Student: The target is a DUF6950 family protein from Gemmobacter.

Target sequence: MIEDIVAEVMARPFEWGEADCCTAACDVHLRLTGIDPMASYRGAYHGPRGALRLIRAEGGLPAMAARMAEAHGMRPCGWHPGALGLAQVRRQMALVIGLDQPGWWAGKTAGGYAPVREVVAAWRLL

Starting binder sequence: MTEKERINAIIDKLFDKVMELIKNGKTPDSKEFKALAKEVRREGGKNKKLAEDFYLLMMLLNQGTPDKKGRAIVNATLDVTDEVLEKLEAAQ

This is the structural model for those sequences.
């Protein structure tokens, strides 16, 4: 169920500001709940340098994600289907979305999505 | 010029060099890449904030780089920048 939405949303070719790791995870969240955690950031950046500047202005992706969650009434949680997760990738973070399978998440790649097992933080609507 | 503006200018220059290597089909064993790596070590070693921002930029670029040769350049650049950051962190 969720994986079908993930496959559809994340099959788009990678495009900064339209189909990147943050917008893709939030697009799935929007499809599931009607709430877009990235609503205020849509159209606000282009290209990887634009994404860098936005993330720096927000104080890093963890701070940005927490503020997005708070602004939309989302509560901290563990794994949950459709939860918005923050995964560590090397020295940086990426947004991921909780799958129906307990403990599994999906993150956008260049041509699709990949499974992720662990997040450092997650949020969901109650 | 502010410190933020100076960091941004250096990052833009490094980014342009990465993009030029990708466009020209260069590999990580090329002398052009080795020159870039030396520059990343020099600039990143002087300024942890610059190294951190450049690392994030390369992670972001990697996500949007569809071809194998381009990803090889970006990943090699990430490895160099990671080495810089490890050395800076060890000195703390």

Tutor: Every structure and binding outcome here is a prediction from modeled complexes, not a measurement.

Student: The first trial combines D53E, M59V and L85A. In the binder's third helix, Asp53 forms a salt bridge with target Arg56, and Met59 lies against target Val89, Arg90 and Gln92. Leu85, in the fourth helix, touches target Arg91. Do these replacements compromise binding relative to the starting design, our baseline?

Tutor: Yes, predicted binding falls sharply, and no reliable complex emerges. Shrinking two hydrophobic side chains may leave gaps, but no single replacement can be blamed.

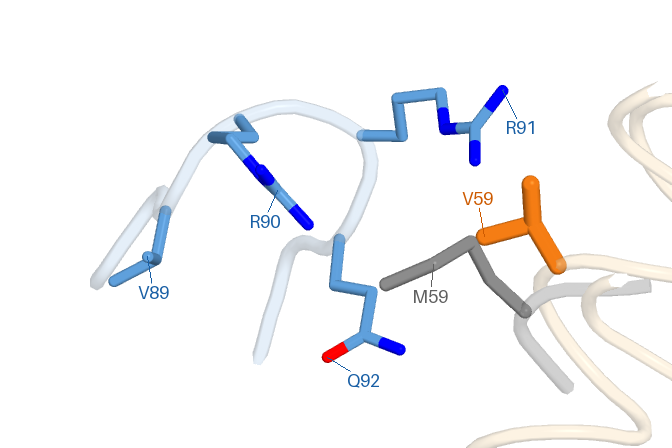
M59V near target Val89, Arg90, Arg91 and Gln92, with the old side chain gray, the new one orange and target residues blue. Throughout, dashed lines are the polar contacts of just the one model drawn; the text goes by what most predictions agree on, which may be fewer bonds.

Student: Binder Glu89, in the fourth helix, pairs with target Arg91. How does E89D alter the interaction?

Tutor: The predicted interaction is diminished. Aspartate still makes the salt bridge, but being a carbon shorter, it may reach the arginine less comfortably.

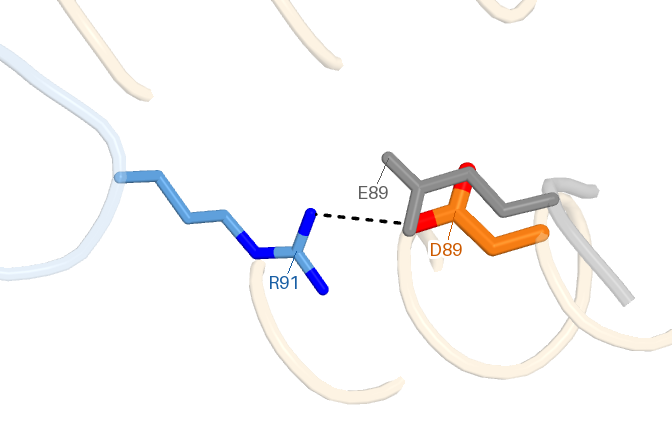
E89D beside target Arg91.

Student: Next come D12E, L60V and Q63F. Asp12, in the binder's first helix, pairs with target Arg49. In the third helix, Leu60 nestles among target Trp16, Pro48, Ala51, Leu52 and Ile55, while Gln63 meets target Phe14, Trp16 and Cys21. Will the binder engage more strongly?

Tutor: No, far less strongly in the prediction. Glu12 moves its salt bridge to target Arg53, Phe63 trades Cys21 for Gln92, and Val60 reaches only Trp16 and Pro48. An underfilled hydrophobic pocket is a plausible cause, though the effects cannot be separated.

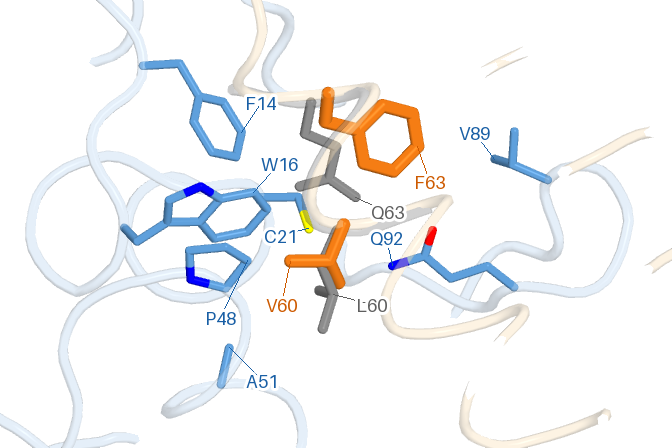
Q63F and L60V among target Phe14, Trp16, Cys21, Pro48, Ala51 and Gln92.

Student: Binder Phe15, in the first helix, rests against target Pro48 and Arg49. Would swapping the baseline for F15H improve our hit?

Tutor: No, it is predicted to be a lateral change. Histidine loses Pro48 but stays against Arg49 and hydrogen-bonds to it. Gains and losses, including some elsewhere, seem to cancel, so we keep phenylalanine.

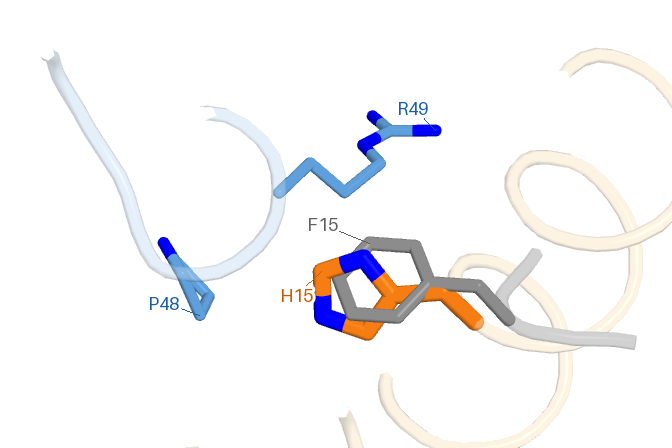
F15H beside target Pro48 and Arg49.

Student: Does D53Q, at the binder aspartate that pairs with target Arg56, compromise binding?

Tutor: Yes, the model has it binding more weakly. Glutamine still lies against Arg56 and hydrogen-bonds to it, but the salt bridge is gone. That arginine probably benefits from a negative charge nearby, and nothing here supplies a substitute.

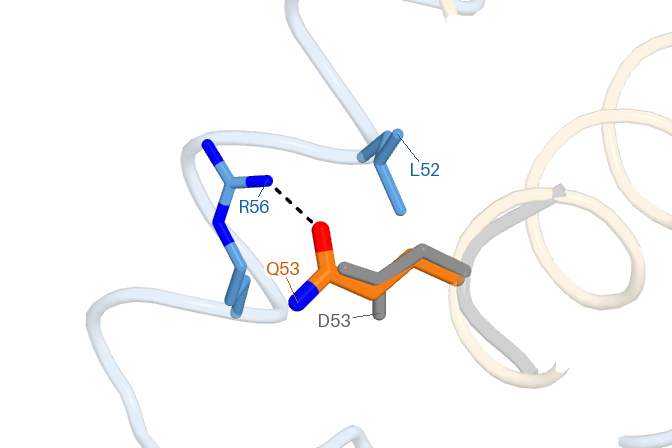
D53Q near target Leu52 and Arg56.

Student: Binder Asp82, in the fourth helix, makes a salt bridge with target Arg91. What does D82R do to the interaction?

Tutor: It diminishes the computed interaction. Arg82 finds no lasting partner, and binder Tyr55 and Leu56 lose contact with target Gln92. A positive side chain is probably unwelcome beside target Arg90 and Arg91.

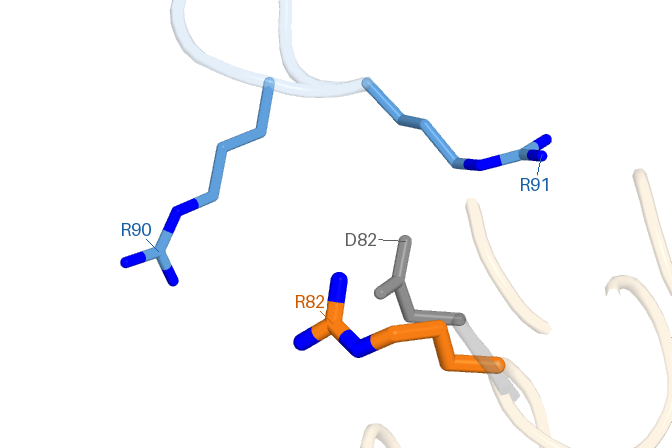
D82R near target Arg90 and Arg91.

Student: Will D82F, replacing that same aspartate, let the binder engage more strongly?

Tutor: No, it is expected to engage far less strongly. The ring leans on target Arg90 but cannot pair with a charge, and binder Met59 loses target Val89 and Arg90. Bulk seems a poor substitute for an acid here.

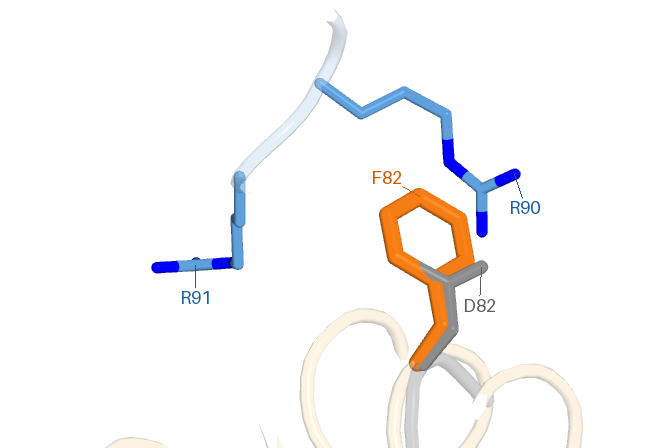
D82F near target Arg90 and Arg91.

Student: Consider Q63G, D79P and E89M. Binder Gln63 touches target Phe14, Trp16 and Cys21, while Asp79 and Glu89, in the fourth helix, pair with target Arg90 and Arg91 respectively. Would this variant improve our hit?

Tutor: No, it is a large predicted setback, with no dependable binding arrangement. Two acids disappear, and both glycine and proline tend to destabilize helices. Any of these could contribute.

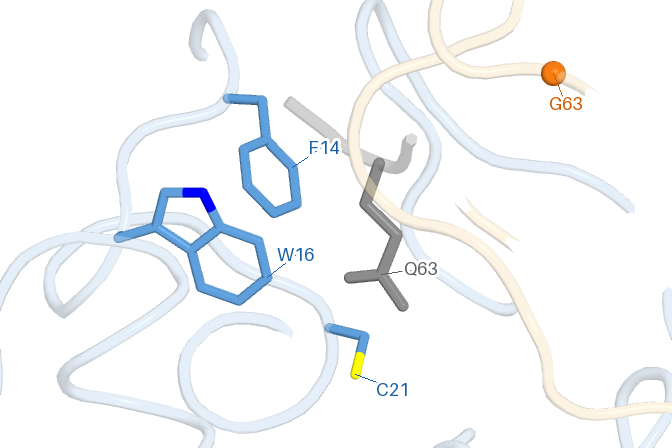
Q63G near target Phe14, Trp16 and Cys21, with the variant laid onto the earlier design's pose.

Student: Another trial joins K4E, D53N and D79P. Lys4, in the binder's first helix, grazes target Arg56, Asp53 pairs with that arginine, and Asp79 pairs with target Arg90. Is binding compromised?

Tutor: Yes, severely, according to the prediction, which cannot place the binder with confidence. Proline within a helix is again a suspect, but so is removing two acids that formed salt bridges.

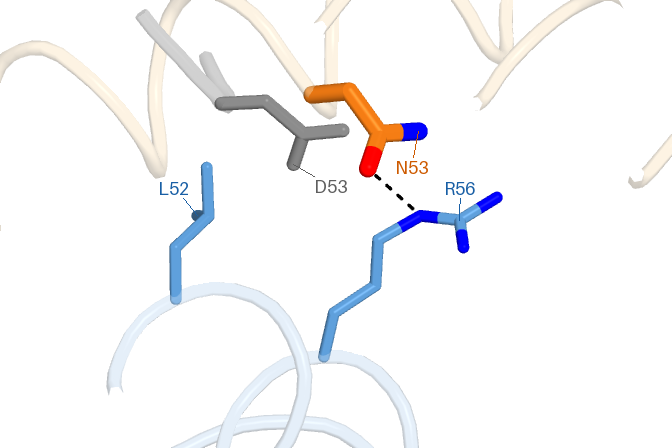
D53N near target Leu52 and Arg56.

Student: Binder Leu57, in the third helix, sits against target Pro48, Arg49 and Leu52. How does L57F alter the interaction?

Tutor: The modeled interaction is greatly diminished. Phenylalanine touches the same residues, while binder Leu60 loses Pro48. The ring may crowd a snug site, but the contacts hardly explain so large a drop.

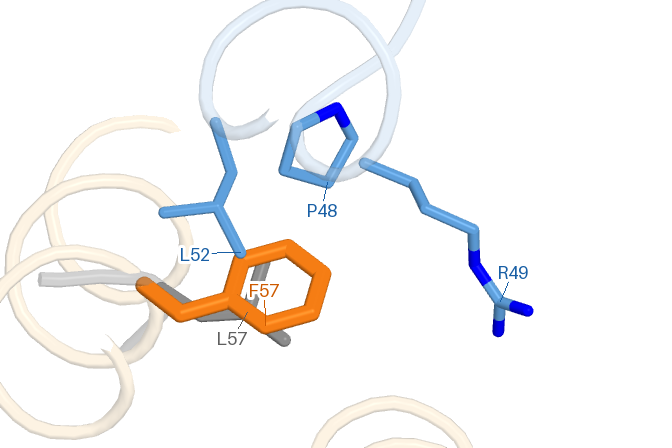
L57F against target Pro48, Arg49 and Leu52.

Student: Will D53L, at the binder's salt bridge to target Arg56, give stronger engagement?

Tutor: No, predicted engagement is far weaker. Leucine makes no stable contact, the binder shifts, and its Tyr55 and Leu56 lose target Gln92 and Ile55 respectively. Leucine offers neither charge nor a side-chain hydrogen bond, which probably leaves Arg56 poorly served.

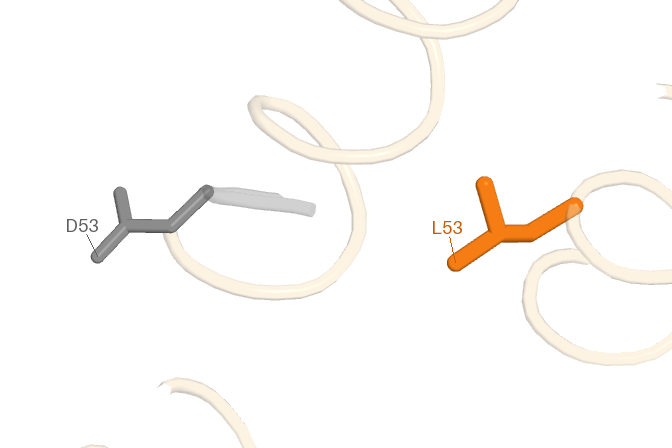
D53L with the old binder laid onto the new pose and no target residue close enough to draw.

Student: Now take N8D, D53S and E86K. Asn8, in the binder's first helix, hydrogen-bonds to target Arg56, and Asp53 forms a salt bridge with it. Glu86, in the fourth helix, only brushes target Arg91. Would this swap improve our hit?

Tutor: Yes, it is a predicted improvement, and all three replacements enter the baseline. Asp8 takes over the salt bridge to Arg56, Ser53 hydrogen-bonds to it, and Lys86 stays marginal. Binder Lys49 no longer sits close to that like-charged arginine, though Asp79 loses its bridge to target Arg90. Arg56 may prefer receiving its acid from the first helix, but no replacement earns the credit alone.

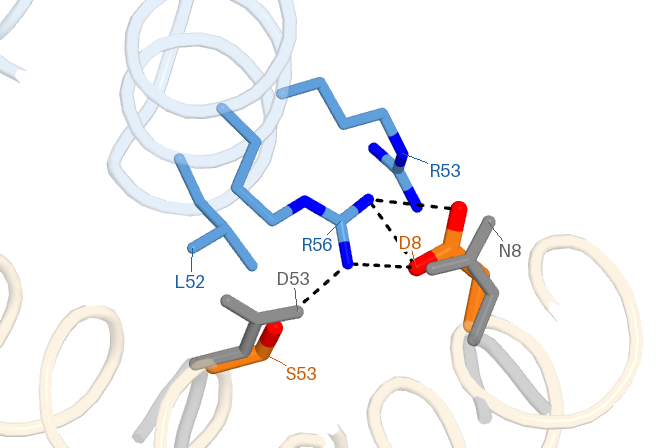
D53S and N8D near target Leu52, Arg53 and Arg56.

Student: Then there are I7A, D16Y and L60T. In the binder's first helix, Ile7 skims target Arg56 and Asp16 pairs with target Arg49. Leu60 contacts target Trp16, Ala51, Leu52 and Ile55. Do they compromise binding relative to the new baseline?

Tutor: Yes, heavily in the model, which finds no trustworthy complex. A small polar threonine probably suits that hydrophobic pocket badly, although losing the acid or the isoleucine could matter too.

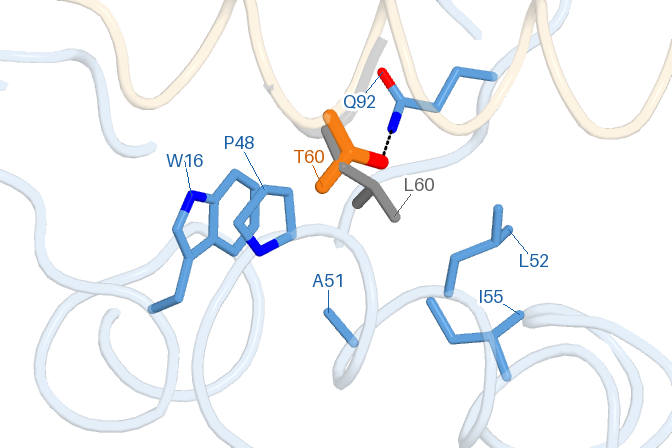
L60T near target Trp16, Pro48, Ala51, Leu52, Ile55 and Gln92.

Student: In this baseline, binder Met59 touches only target Gln92. How does M59F alter the interaction?

Tutor: The predicted interaction is enhanced, so Phe59 joins the baseline. The ring reaches target Val89 as well as Gln92. Binder Tyr55 gains a hydrogen bond to target Arg90, and Asp79 regains its salt bridge there. A broader, stiffer side chain probably fills this spot better and steadies its neighbors.

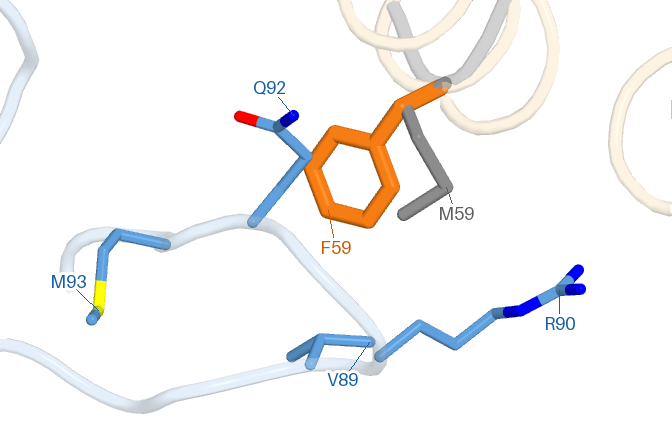
M59F near target Val89, Arg90, Gln92 and Met93.

Student: Binder Asp82 now holds target Arg91 through a salt bridge and a backbone hydrogen bond. Will D82E let the binder engage more strongly?

Tutor: No, about as strongly in the prediction, so aspartate stays. Glutamate lies along Arg91 and pairs with target Arg90 instead. Given the results with arginine and phenylalanine, charge seems to matter more here than exact length.

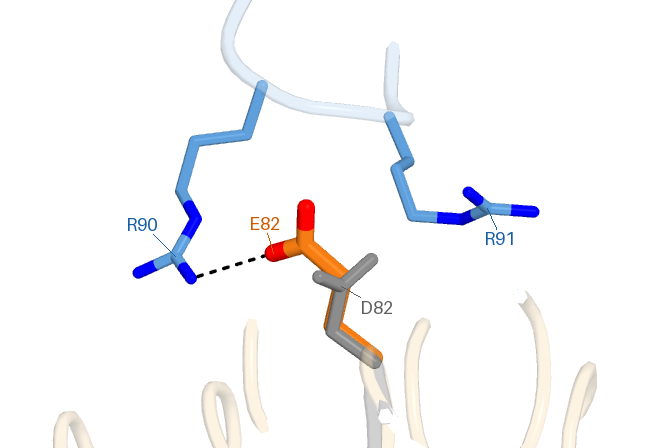
D82E beside target Arg90 and Arg91.

Student: What about K4E, A9E and K86E? Binder Lys4 and Lys86 only graze target Arg56 and Arg91 respectively, and Ala9, in the first helix, has no regular partner. Would this variant improve our hit?

Tutor: No, the computed change is lateral, and the baseline stands. Glu4 adds a salt bridge to Arg56, Glu9 makes no lasting contact, and Glu86 remains peripheral. With binder Asp8 already serving that arginine, another acid may add little.

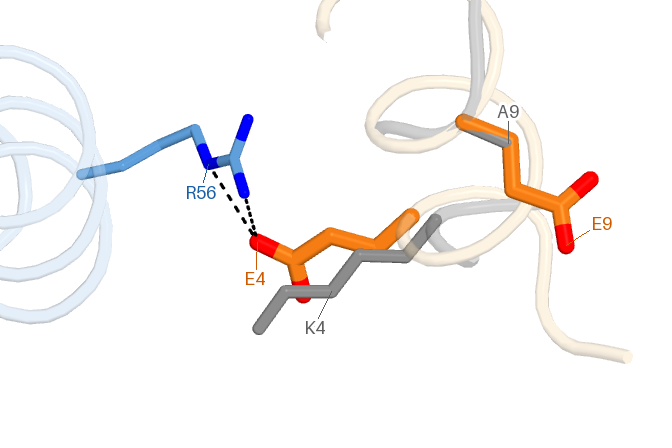
K4E and A9E, with target Arg56.

Student: Binder Ala72, in the fourth helix, has no consistent contact with the target. Does A72E compromise binding?

Tutor: No, it is predicted to match the baseline, which we keep. Glutamate finds no partner either, so its charge presumably has little to act on.

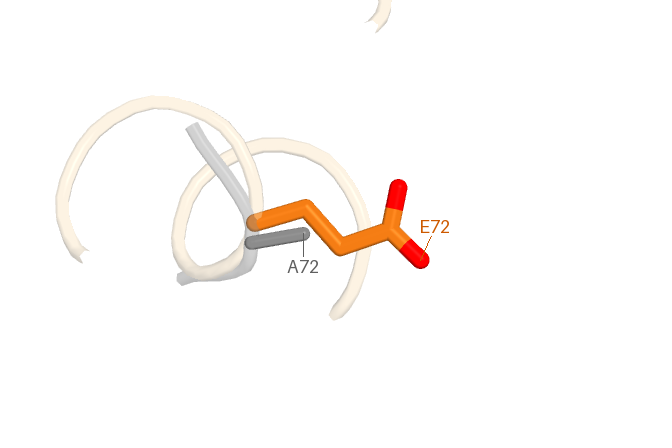
A72E, with no target residue close enough to draw.

Student: Binder Leu78, also in the fourth helix, rests against target Arg90. How does L78Y alter the interaction?

Tutor: The expected interaction is diminished, even though tyrosine keeps that contact and adds a hydrogen bond to Arg90. The contacts do not explain the loss.

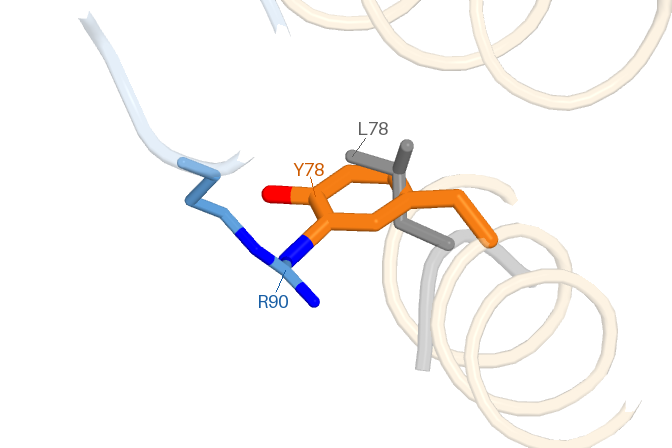
L78Y beside target Arg90.

Student: Take D8E, L57V and L61F. Binder Asp8 pairs with target Arg56, Leu57 meets target Pro48, Arg49 and Leu52, and Leu61, in the third helix, lightly touches target Trp16 and Pro48. Will the binder engage more strongly?

Tutor: No, far less strongly by prediction, with no convincing placement on the target. Reshaping two nearby leucines may spoil the hydrophobic fit, but the longer acid could also contribute.

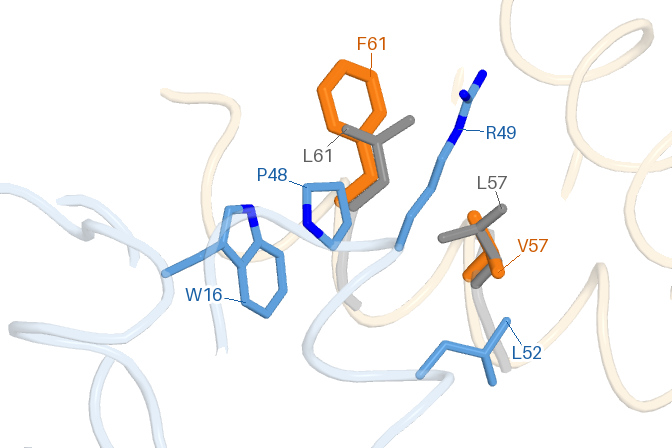
L57V and L61F near target Trp16, Pro48, Arg49 and Leu52.

Student: Which design is best overall?

Tutor: The one carrying N8D, D53S, M59F and E86K. It is predicted to bind far better than the starting design, with a confidently modeled interface.

Final binder sequence: MTEKERIDAIIDKLFDKVMELIKNGKTPDSKEFKALAKEVRREGGKNKKLAESFYLLMFLLNQGTPDKKGRAIVNATLDVTDEVLKKLEAAQ

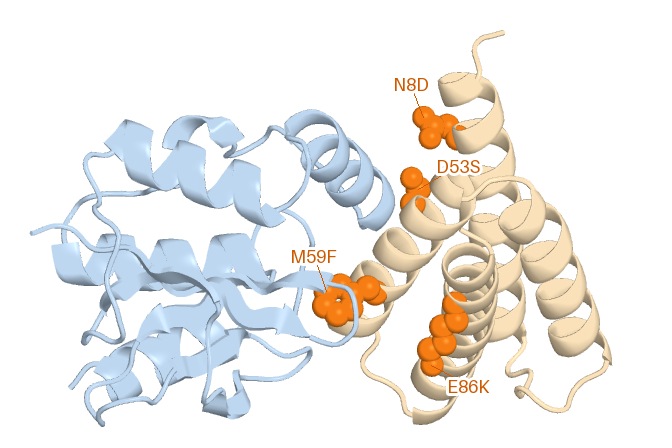
The final complex, with the target pale blue, the binder pale orange and side chains that differ from the start as orange spheres.

Student: What does this target want from a binder?

Tutor: The predictions favor a close-fitting hydrophobic center flanked by acids. In the binder's third helix, Leu56, Leu57 and Leu60 together cover target Trp16, Pro48, Ala51, Leu52 and Ile55. Phe59 covers target Val89 and Gln92, with Tyr55 hydrogen-bonding to target Arg90 and Gln63 meeting target Phe14 and Trp16.

Around that center, the target's arginines favor negative partners. Binder Asp8 pairs with Arg56, supported by a small polar Ser53. Binder Asp12 and Asp16 serve Arg49, beside a ring at position 15 that can be phenylalanine or histidine. Binder Asp79, Asp82 and Glu89 serve Arg90 and Arg91, with either acid accepted at 82 and the longer one preferred at 89.

The predictions argue against aromatic rings at binder positions 57, 78 and 82, arginine at 82, leucine at 53, and leaving target Arg56 without an acid. Shrinking Leu60 and putting proline at 79 also look risky, though both appear only alongside other replacements. Extra peripheral acids bring no predicted gain, and an added hydrogen bond does not guarantee one.